Target: DUF2489 domain-containing protein from an Acidobacteriota bacterium.

Target sequence: MNEEKRNSYLRKLVANARAIISYQVGLPVGCVKMNRLLYWLENEGEKLDFPVFGEYLETVREIPTGSERLECSRAALRRYDERLVPINIEYRERIIDACFEMVERFAAGEPD

Starting nanobody, numbered sequentially along the chain: EVQLVESGGGLVQAGGSLRLSCVASGISIDGFSRAWYRQPPGNERDWVATIFNENPSYADSVKGRFTVSRDNAKNTLYLQMNSLEPEDTATYYCWDRLFEIWGQGTLVTVSS

Here is the predicted structure of the unmutated complex.
């Protein structure tokens, strides 16, 4: 385990959690980034139990949610966005709760 | 470095079949969301198929004709295309949602 990499990923995880809580980033972008950070933390030997982020990505697996949208037609994106609204409503509270837990658990060791 | 490389495109007669491959390097594709998109000449990219945790999904226009699958030992995603139509003519792109990367594409031309 590389402790410097682990601590760097945890700081990024907390920063992303704060961005989701404060609506600075939308759920699709925030959840993709969160799953990427959890993947890298697991590779460093730390598996964290926050399944909601993976569940969200599975629920939206047919919906372009990130930079792939730049390649899609506007008509297709309108249809995708209509499908995304109720999913985000369903998941928001659970995602926000997980983000608050992450901040509480991992922000205490943050250096100046 | 994470890379996706597509292959298997070519010229095929209507009613024919092709199998596309997407080889990933720098990451394991096990358990991640991977998708196929296609870009007809002069048009935007359209979603074709996605596989996430062994669960495939398909656009209505290809359902029943195309099959997405993966071989984790080869770190490869496949798109089996059957009953091809001239409207399937496009450059086919592999997309990874977690790392937000595209392959370079492989051209499929379906002649009548």
């Amino acid at each position: 385990m590389n402790e410097e990499k682990r601590n760097s990923y945890l700081r990024k995880l907390v920063a992303n959690a704060r961005a989701i809580i404060s609506y600075q980033v939308g759920l699709p972008v925030g959840c993709v980034k969160m799953n990427r950070l959890l993947y890298w933390l697991e590779n460093e030997g730390e598996k964290l139990d926050f399944p909601v982020f993976g569940e969200y990505l599975e629920t939206v697996r047919e919906i372009p949610t990130g930079s792939e949208r730049l390649e899609c037609s506007r008509a297709a994106l309108r249809r995708y966005d209509e499908r995304l609204v109720p999913i985000n409503i369903e998941y928001r509270e659970r995602i926000i709760d997980a983000c608050f837990e992450m901040v509480e658990r991992f922000a205490a060791g943050e250096p100046d | 470095e994470v890379q996706l490389v597509e292959s298997g495109g070519g010229l095929v007669q209507a009613g024919g079949s092709l199998r596309l491959s997407c080889v990933a390097s720098g990451i394991s594709i096990d358990g991640f969301s991977r998708a196929w998109y296609r870009q007809p000449p002069g048009n935007e990219r359209d979603w074709v198929a996605t596989i996430f945790n062994e669960n495939p999904s398909y656009a209505d226009s290809v359902k029943g004709r195309f099959t997405v699958s993966r071989d984790n030992a080869k770190n490869t995603l496949y798109l089996q295309m059957n009953s091809l139509e001239p409207e399937d003519t496009a450059t086919y792109y592999c997309w990874d949602r977690l790392f937000e990367i595209w392959g370079q594409g492989t051209l499929v031309t379906v002649s009548s």

Every structure and change in binding below came from computer prediction, with nothing measured at the bench.

## Step 1: N55D

N55D in CDR2 was predicted to be severely damaging. The binder's N55 had hydrogen-bonded to target E58, and the variant could not be placed reliably on the target. Aspartate has nearly the shape of asparagine but lacks its amide donor, so the substitution probably turned a hydrogen bond into repulsion between acids.

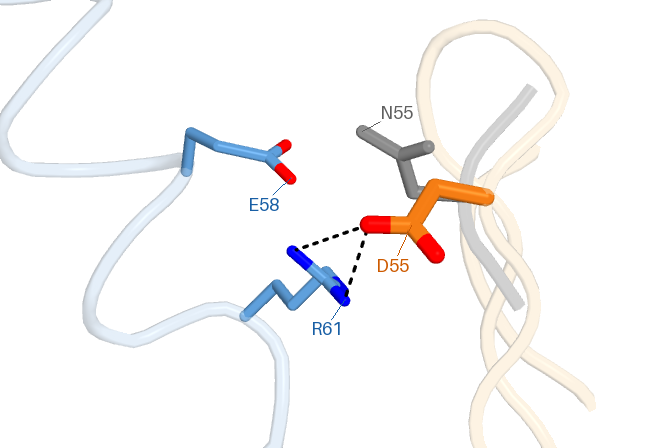
N55D beside target E58 and R61, with the old side chain in gray, the new one in orange and target residues in blue. Throughout, dashed lines are the polar contacts of just the one model drawn; the text goes by what most predictions agree on, which may be fewer bonds.

## Step 2: S28T+F52G+E100T

With S28T+F52G+E100T, predicted binding was weaker than for the incumbent, still the starting design. Binder S28 in CDR1 had only grazed target Y39, but F52 in CDR2 had rested on target L57, E58 and R61, and E100 in CDR3 had hydrogen-bonded to the backbone of target S67. No dependable pose emerged. Glycine removes a packing surface and threonine shortens the reach, and either could have mattered.

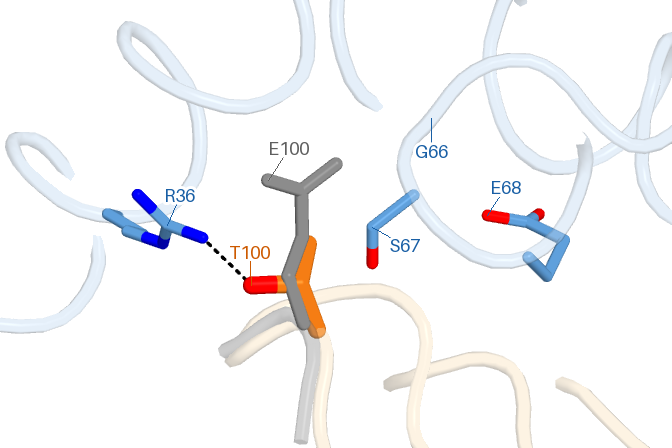
E100T with target R36, G66, S67 and E68.

## Step 3: F99E

Computed binding went down with F99E in CDR3. The binder's phenylalanine had lain against target R36, Y39 and W40, whereas the glutamate variant's position was uncertain. An acid might seem a good partner for R36, but the neighboring aromatic rings likely made this patch better suited to a nonpolar group.

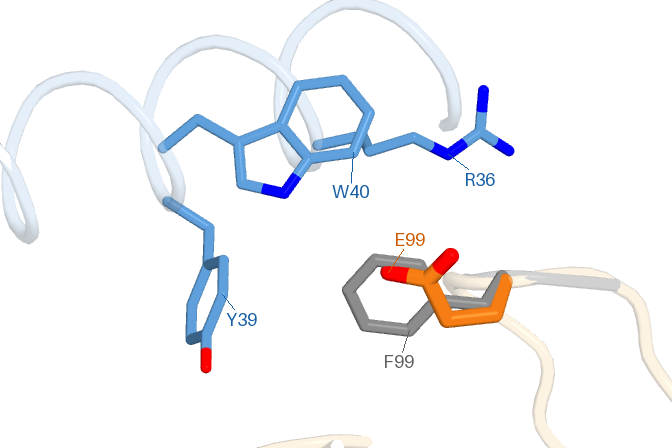
F99E laid onto the earlier design's pose, with target R36, Y39 and W40.

## Step 4: T50I+F52I+R97D

T50I+F52I+R97D came out far behind in the prediction, with no trustworthy binding arrangement. In CDR2, isoleucine removed the hydroxyl that T50 could offer the backbone of target R61 and replaced the flat ring of F52. In CDR3, R97 had contacted target V32 and V60 and hydrogen-bonded to the backbone of L57, V60 and I63. Aspartate would suit those carbonyls poorly, though its share of the loss was not isolated.

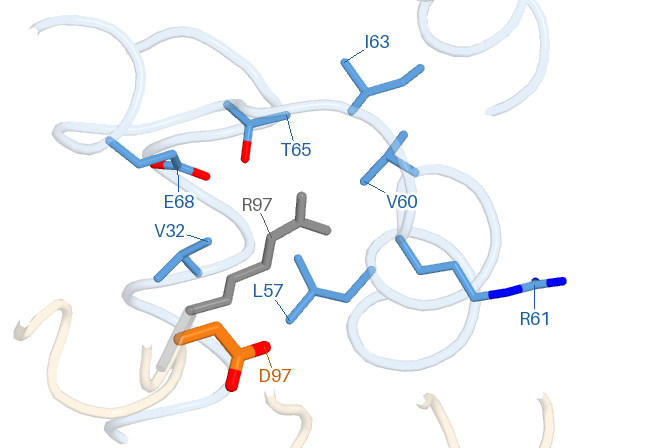
R97D laid onto the earlier design's pose, with target V32, L57, V60, R61, I63, T65 and E68.

## Step 5: R97L

R97L on its own made predicted binding much weaker. Leucine could in principle pack against target V32 and V60, but its side chain cannot replace the arginine's hydrogen bonds to the target backbone. The complex was not resolved with confidence, which suggested that hydrophobic contact was not enough here.

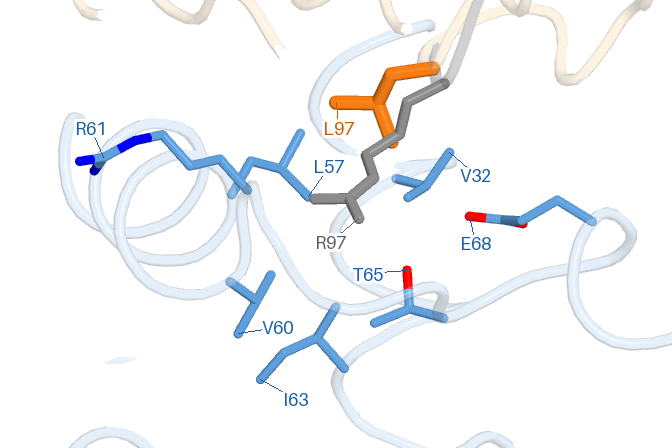
R97L overlaid on the earlier pose, among target V32, L57, V60, I63 and E68.

## Step 6: R97Y

R97Y was predicted to be highly damaging and gave no reliable pose. Tyrosine offers bulk and a hydroxyl, but it is rigid and neutral. The site lined by the backbone of target L57, V60 and I63 seemed to need a flexible, positively charged donor.

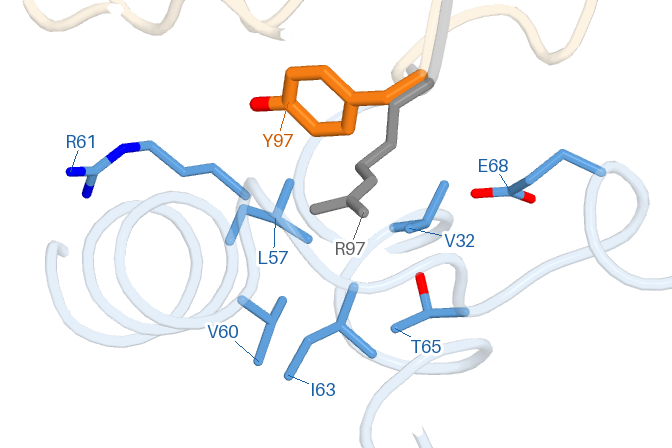
R97Y set on the earlier pose, near target V32, L57, V60, I63 and E68.

## Step 7: F99M

F99M was predicted to be tolerated, leaving computed binding about level, and the incumbent stayed. Methionine kept the contact with target W40 but gave up those with R36 and Y39. Elsewhere, binder E100 gained a salt bridge to target R36, while binder F52, R97 and L98 lost their packing on target R61, V60 and N35, respectively. Taken with F99E, this suggested that nonpolar character mattered more than the ring itself, although the new salt bridge may have offset some loss.

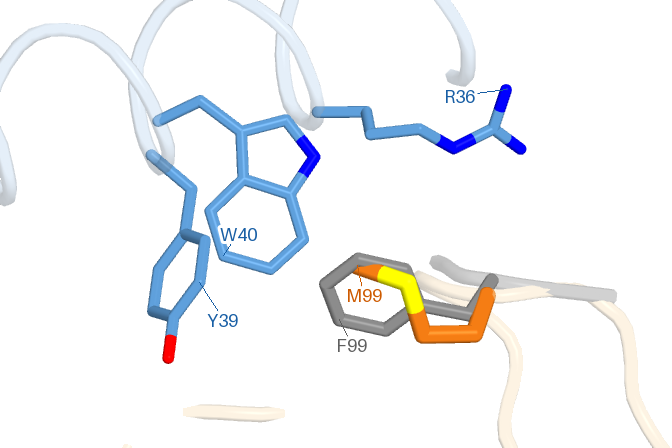
F99M against target R36, Y39 and W40.

## Step 8: S57T

S57T in CDR2 came out behind in the prediction. Binder S57 had touched and hydrogen-bonded to target E62, and the variant had no well-defined placement. Since threonine retains a hydroxyl, its extra methyl may have crowded the site or turned that hydroxyl away.

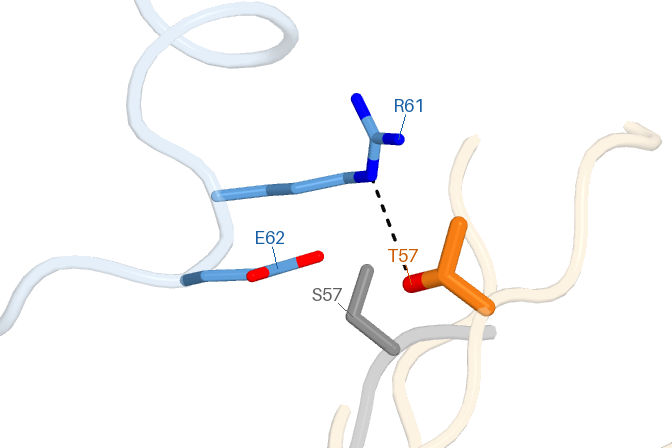
S57T next to target R61 and E62.

## Step 9: R97K

Predicted binding was stronger with R97K, which became the incumbent. Lysine kept the packing on target V60 and the hydrogen bond to the I63 backbone, but dropped the V32 contact and the backbone bonds to L57 and V60. In exchange it packed against target L57 and T65, hydrogen-bonded to T65 and formed a salt bridge with E68. Binder F52 also lost contact with target R61.

The slimmer lysine tip apparently found a better place for the positive charge. That fitted the earlier results, since aspartate, leucine and tyrosine all lacked that charge.

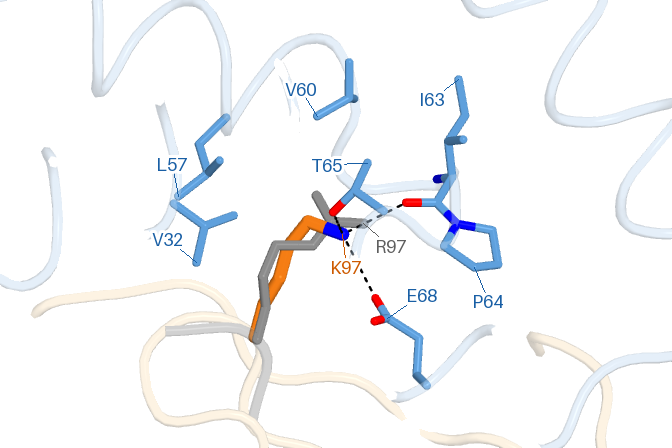
R97K with target V32, L57, V60, I63, P64, T65 and E68.

## Step 10: I27L+N55T+F99Y

Computed binding went down sharply with I27L+N55T+F99Y, and the pose became uncertain. In the incumbent, binder I27 in CDR1 packed on target Y39, N55 bonded to target E58, and F99 covered target R36, Y39 and W40. Altered branching, a shorter donor and an added hydroxyl each look modest, and this step could not tell which did the harm.

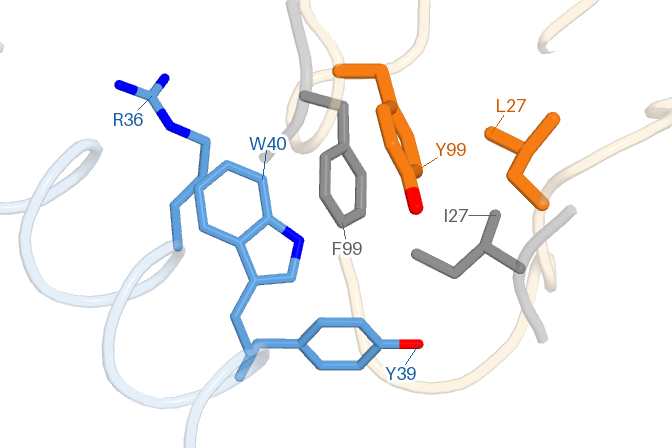
F99Y and I27L near target R36, Y39 and W40.

## Step 11: R34H+N53G+K97P

R34H+N53G+K97P fell far behind the incumbent in the prediction, with no credible docked arrangement. Binder R34 in CDR1 and N53 in CDR2 had no persistent target contacts, while K97 had engaged target I63, T65 and E68. Proline removes the charged donor and constrains the loop, making it the likeliest cause, though the other substitutions could have acted indirectly.

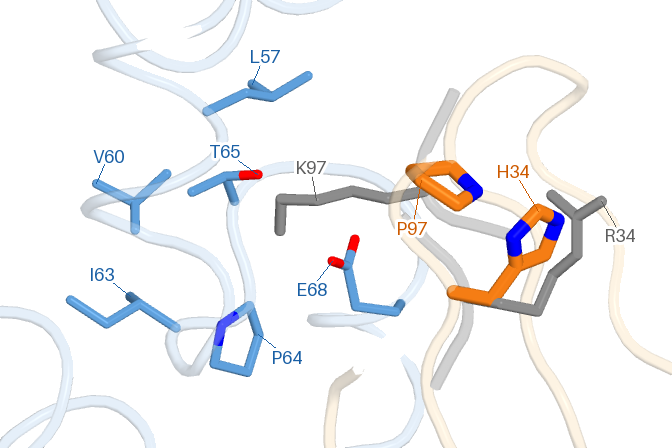
K97P and R34H laid onto the earlier design's pose, with target L57, V60, I63, T65 and E68.

## Step 12: F52E

For F52E, predicted binding was far weaker. The binder's ring had packed against target L57 and E58, and the variant could not be positioned with any certainty. Glutamate probably sacrificed the nonpolar contact with L57 while bringing a negative charge close to E58, much as N55D may have done.

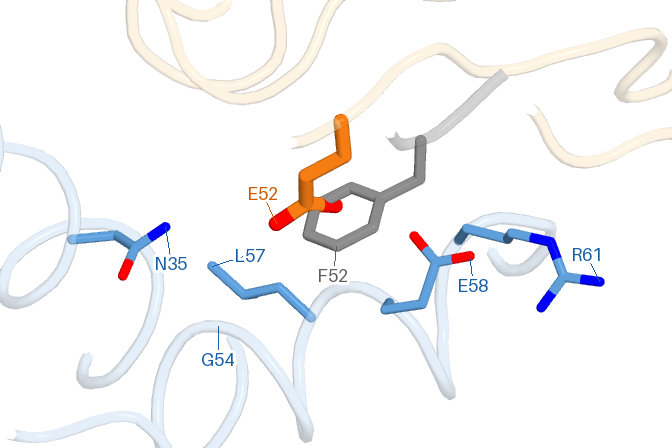
F52E with target N35, G54, L57, E58 and R61.

## Step 13: E100Y

E100Y was predicted to be very damaging. Binder E100 sat near the like-charged target E68, so removing the acid could have looked attractive, but it also hydrogen-bonded to the backbone of target S67. No reliable complex was obtained. The ring may have been too bulky, or a poor replacement for the carboxylate as an acceptor.

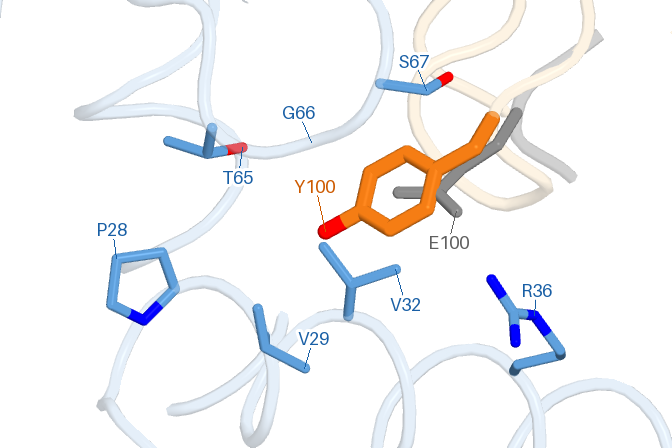
E100Y among target P28, V29, V32, R36, T65, G66 and S67.

## Step 14: P56T

P56T in CDR2 was predicted to be advantageous and was carried forward alongside R97K. The binder's proline had only brushed target R61, and threonine made no lasting target contact, so its own contacts did not explain the gain. Releasing the proline's backbone constraint may have let neighboring residues settle better.

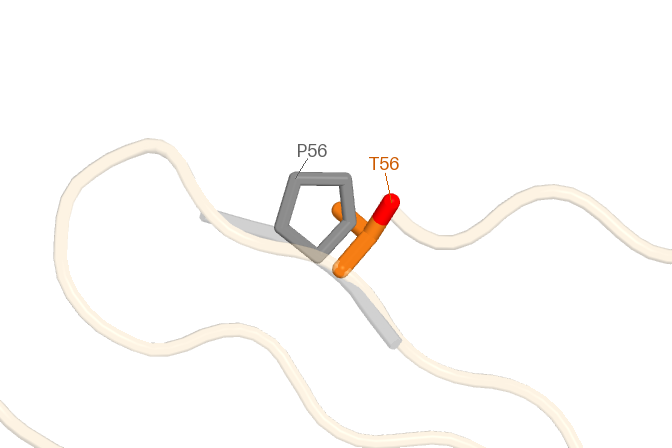
P56T, with no target residue close enough to be drawn.

## Step 15: F52Y+S57W+L98R

F52Y+S57W+L98R sent computed binding steeply down and left the binding mode unresolved. In this incumbent, binder F52 packed on target L57, E58 and R61, and binder S57 hydrogen-bonded to target R61 and E62. L98 in CDR3 lay against target N35, R36 and Y39, with a backbone hydrogen bond to R36. Tryptophan could have overfilled the serine's site, and arginine could have repelled R36, but neither effect was separated from F52Y.

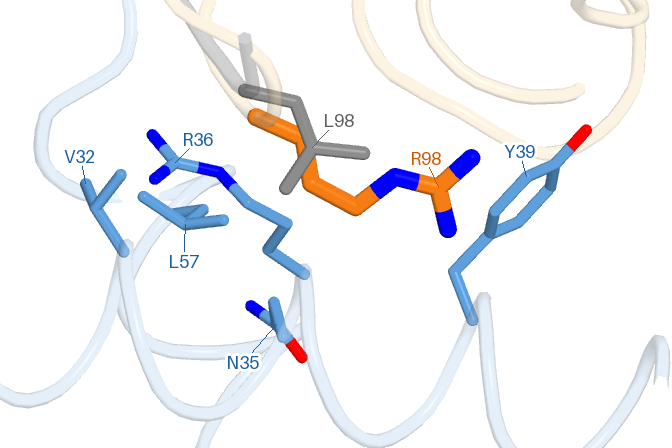
L98R with target V32, N35, R36, Y39 and L57.

## Step 16: S28D

With S28D in CDR1, predicted binding was weaker. Serine and aspartate both made only glancing contact with target Y39, so the contacts offered no clear reason for the decline.

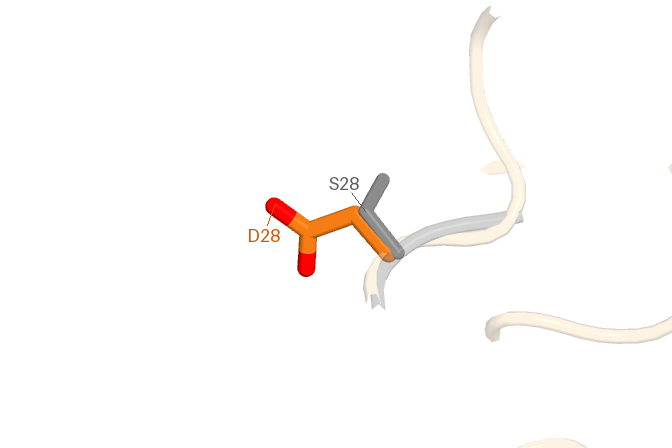
S28D, with no target residue near enough to appear.

## Step 17: S28D+G31R+F32G

S28D+G31R+F32G, all in CDR1, came out ahead in the prediction and became the incumbent. Binder G31 had made no regular contact, whereas R31 packed on target Y39 and E42, formed a salt bridge with E42, and hydrogen-bonded to N43 and the Y39 backbone. Binder D28 now made a backbone hydrogen bond to target Y39. F32G gave up the ring's packing on Y39, and in CDR2, S57 gained packing on target R61.

Because S28D alone had been damaging, the gain presumably depended on one or both of its partners. The arginine's reach to this polar edge of the target helix was the most visible explanation, and G32 may have supplied room or flexibility, but neither was tested alone.

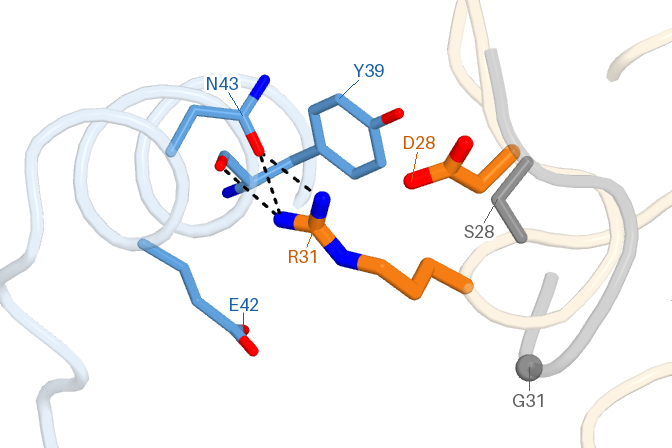
G31R and S28D with target Y39, E42 and N43.

## Step 18: R31K+S57T+E100P

Predicted binding was much weaker with R31K+S57T+E100P, and no convincing pose remained. Lysine kept the charge of binder R31 but had fewer donors for target Y39, E42 and N43. Proline removed the acid of binder E100, which by now formed a salt bridge with target R36 as well as bonding to the S67 backbone. S57T had already been damaging alone, so this step could not establish whether lysine would serve at position 31.

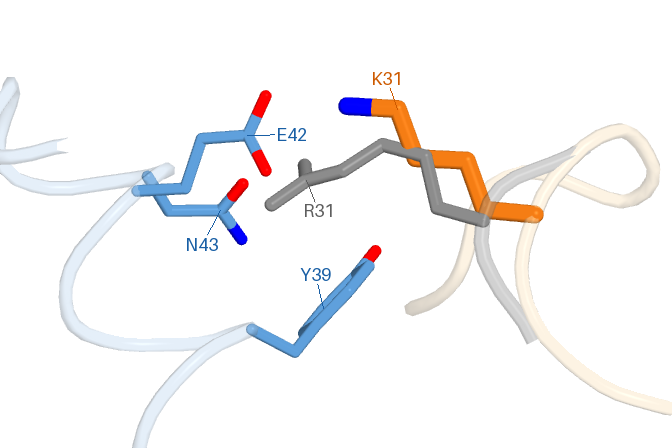
R31K beside target Y39, E42 and N43.

## Step 19: R31M+N55Y+E100D

R31M+N55Y+E100D was predicted to be strongly damaging, and the variant's placement was unreliable. Methionine could not reproduce the salt bridge from binder R31 to target E42, and tyrosine put a large ring where binder N55 had bonded to target E58. Aspartate kept the charge of binder E100 but may have been too short to reach target R36 and S67. The effects could not be disentangled.

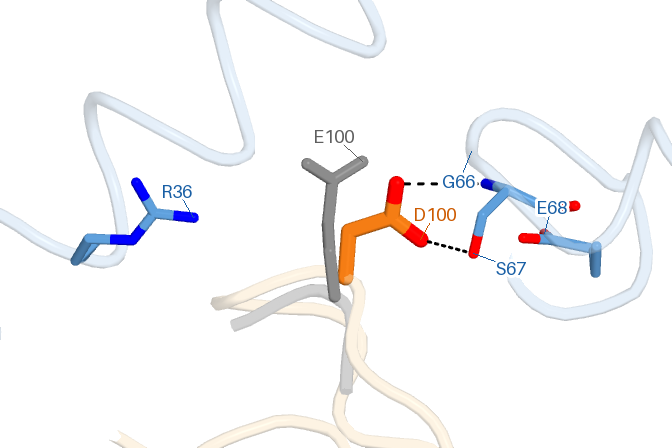
E100D with target R36, G66, S67 and E68.

## The final design and what the target wants

The best design was the incumbent from step 17, carrying S28D+G31R+F32G+P56T+R97K: EVQLVESGGGLVQAGGSLRLSCVASGIDIDRGSRAWYRQPPGNERDWVATIFNENTSYADSVKGRFTVSRDNAKNTLYLQMNSLEPEDTATYYCWDKLFEIWGQGTLVTVSS

Its predicted binding was far stronger than that of the start, with moderate confidence in the modelled interface.

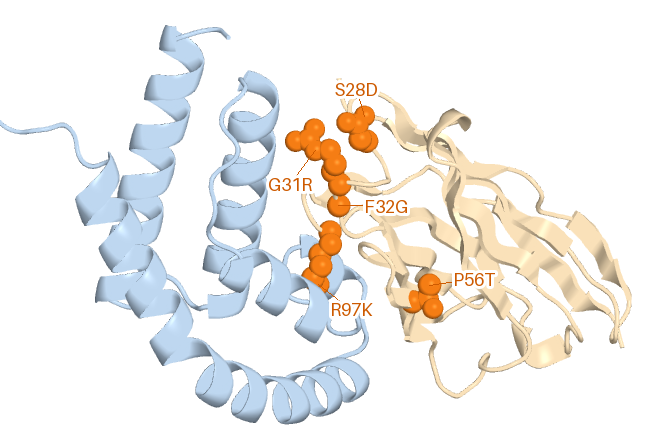
The whole final complex, with the target in pale blue, the binder in pale orange and side chains that differ from the start as orange spheres.

In CDR3, the predictions favored a flexible cation at position 97, lysine over arginine, reaching target I63, T65 and E68. They favored a nonpolar residue at 99 against target W40, either phenylalanine or methionine, and glutamate at 100 between target R36 and S67. Binder L98 packed alongside but was never varied alone.

In CDR2, they favored phenylalanine at 52 over target L57, a neutral donor at 55 for target E58, a small serine at 57 for target R61 and E62, and threonine over proline at 56. In CDR1, they favored R31 facing target Y39, E42 and N43, as tested together with D28 and G32. Binder T50 held the backbone of target R61, and framework residues Y37, E44, R45, W47 and W102, together with CDR3 W95, covered target E62, E68 and E71 to S73, though none was probed individually.

The predictions argued against acids at binder positions 52, 55 and 99, neutral side chains at 97, tyrosine at 100 and even an extra methyl at 57.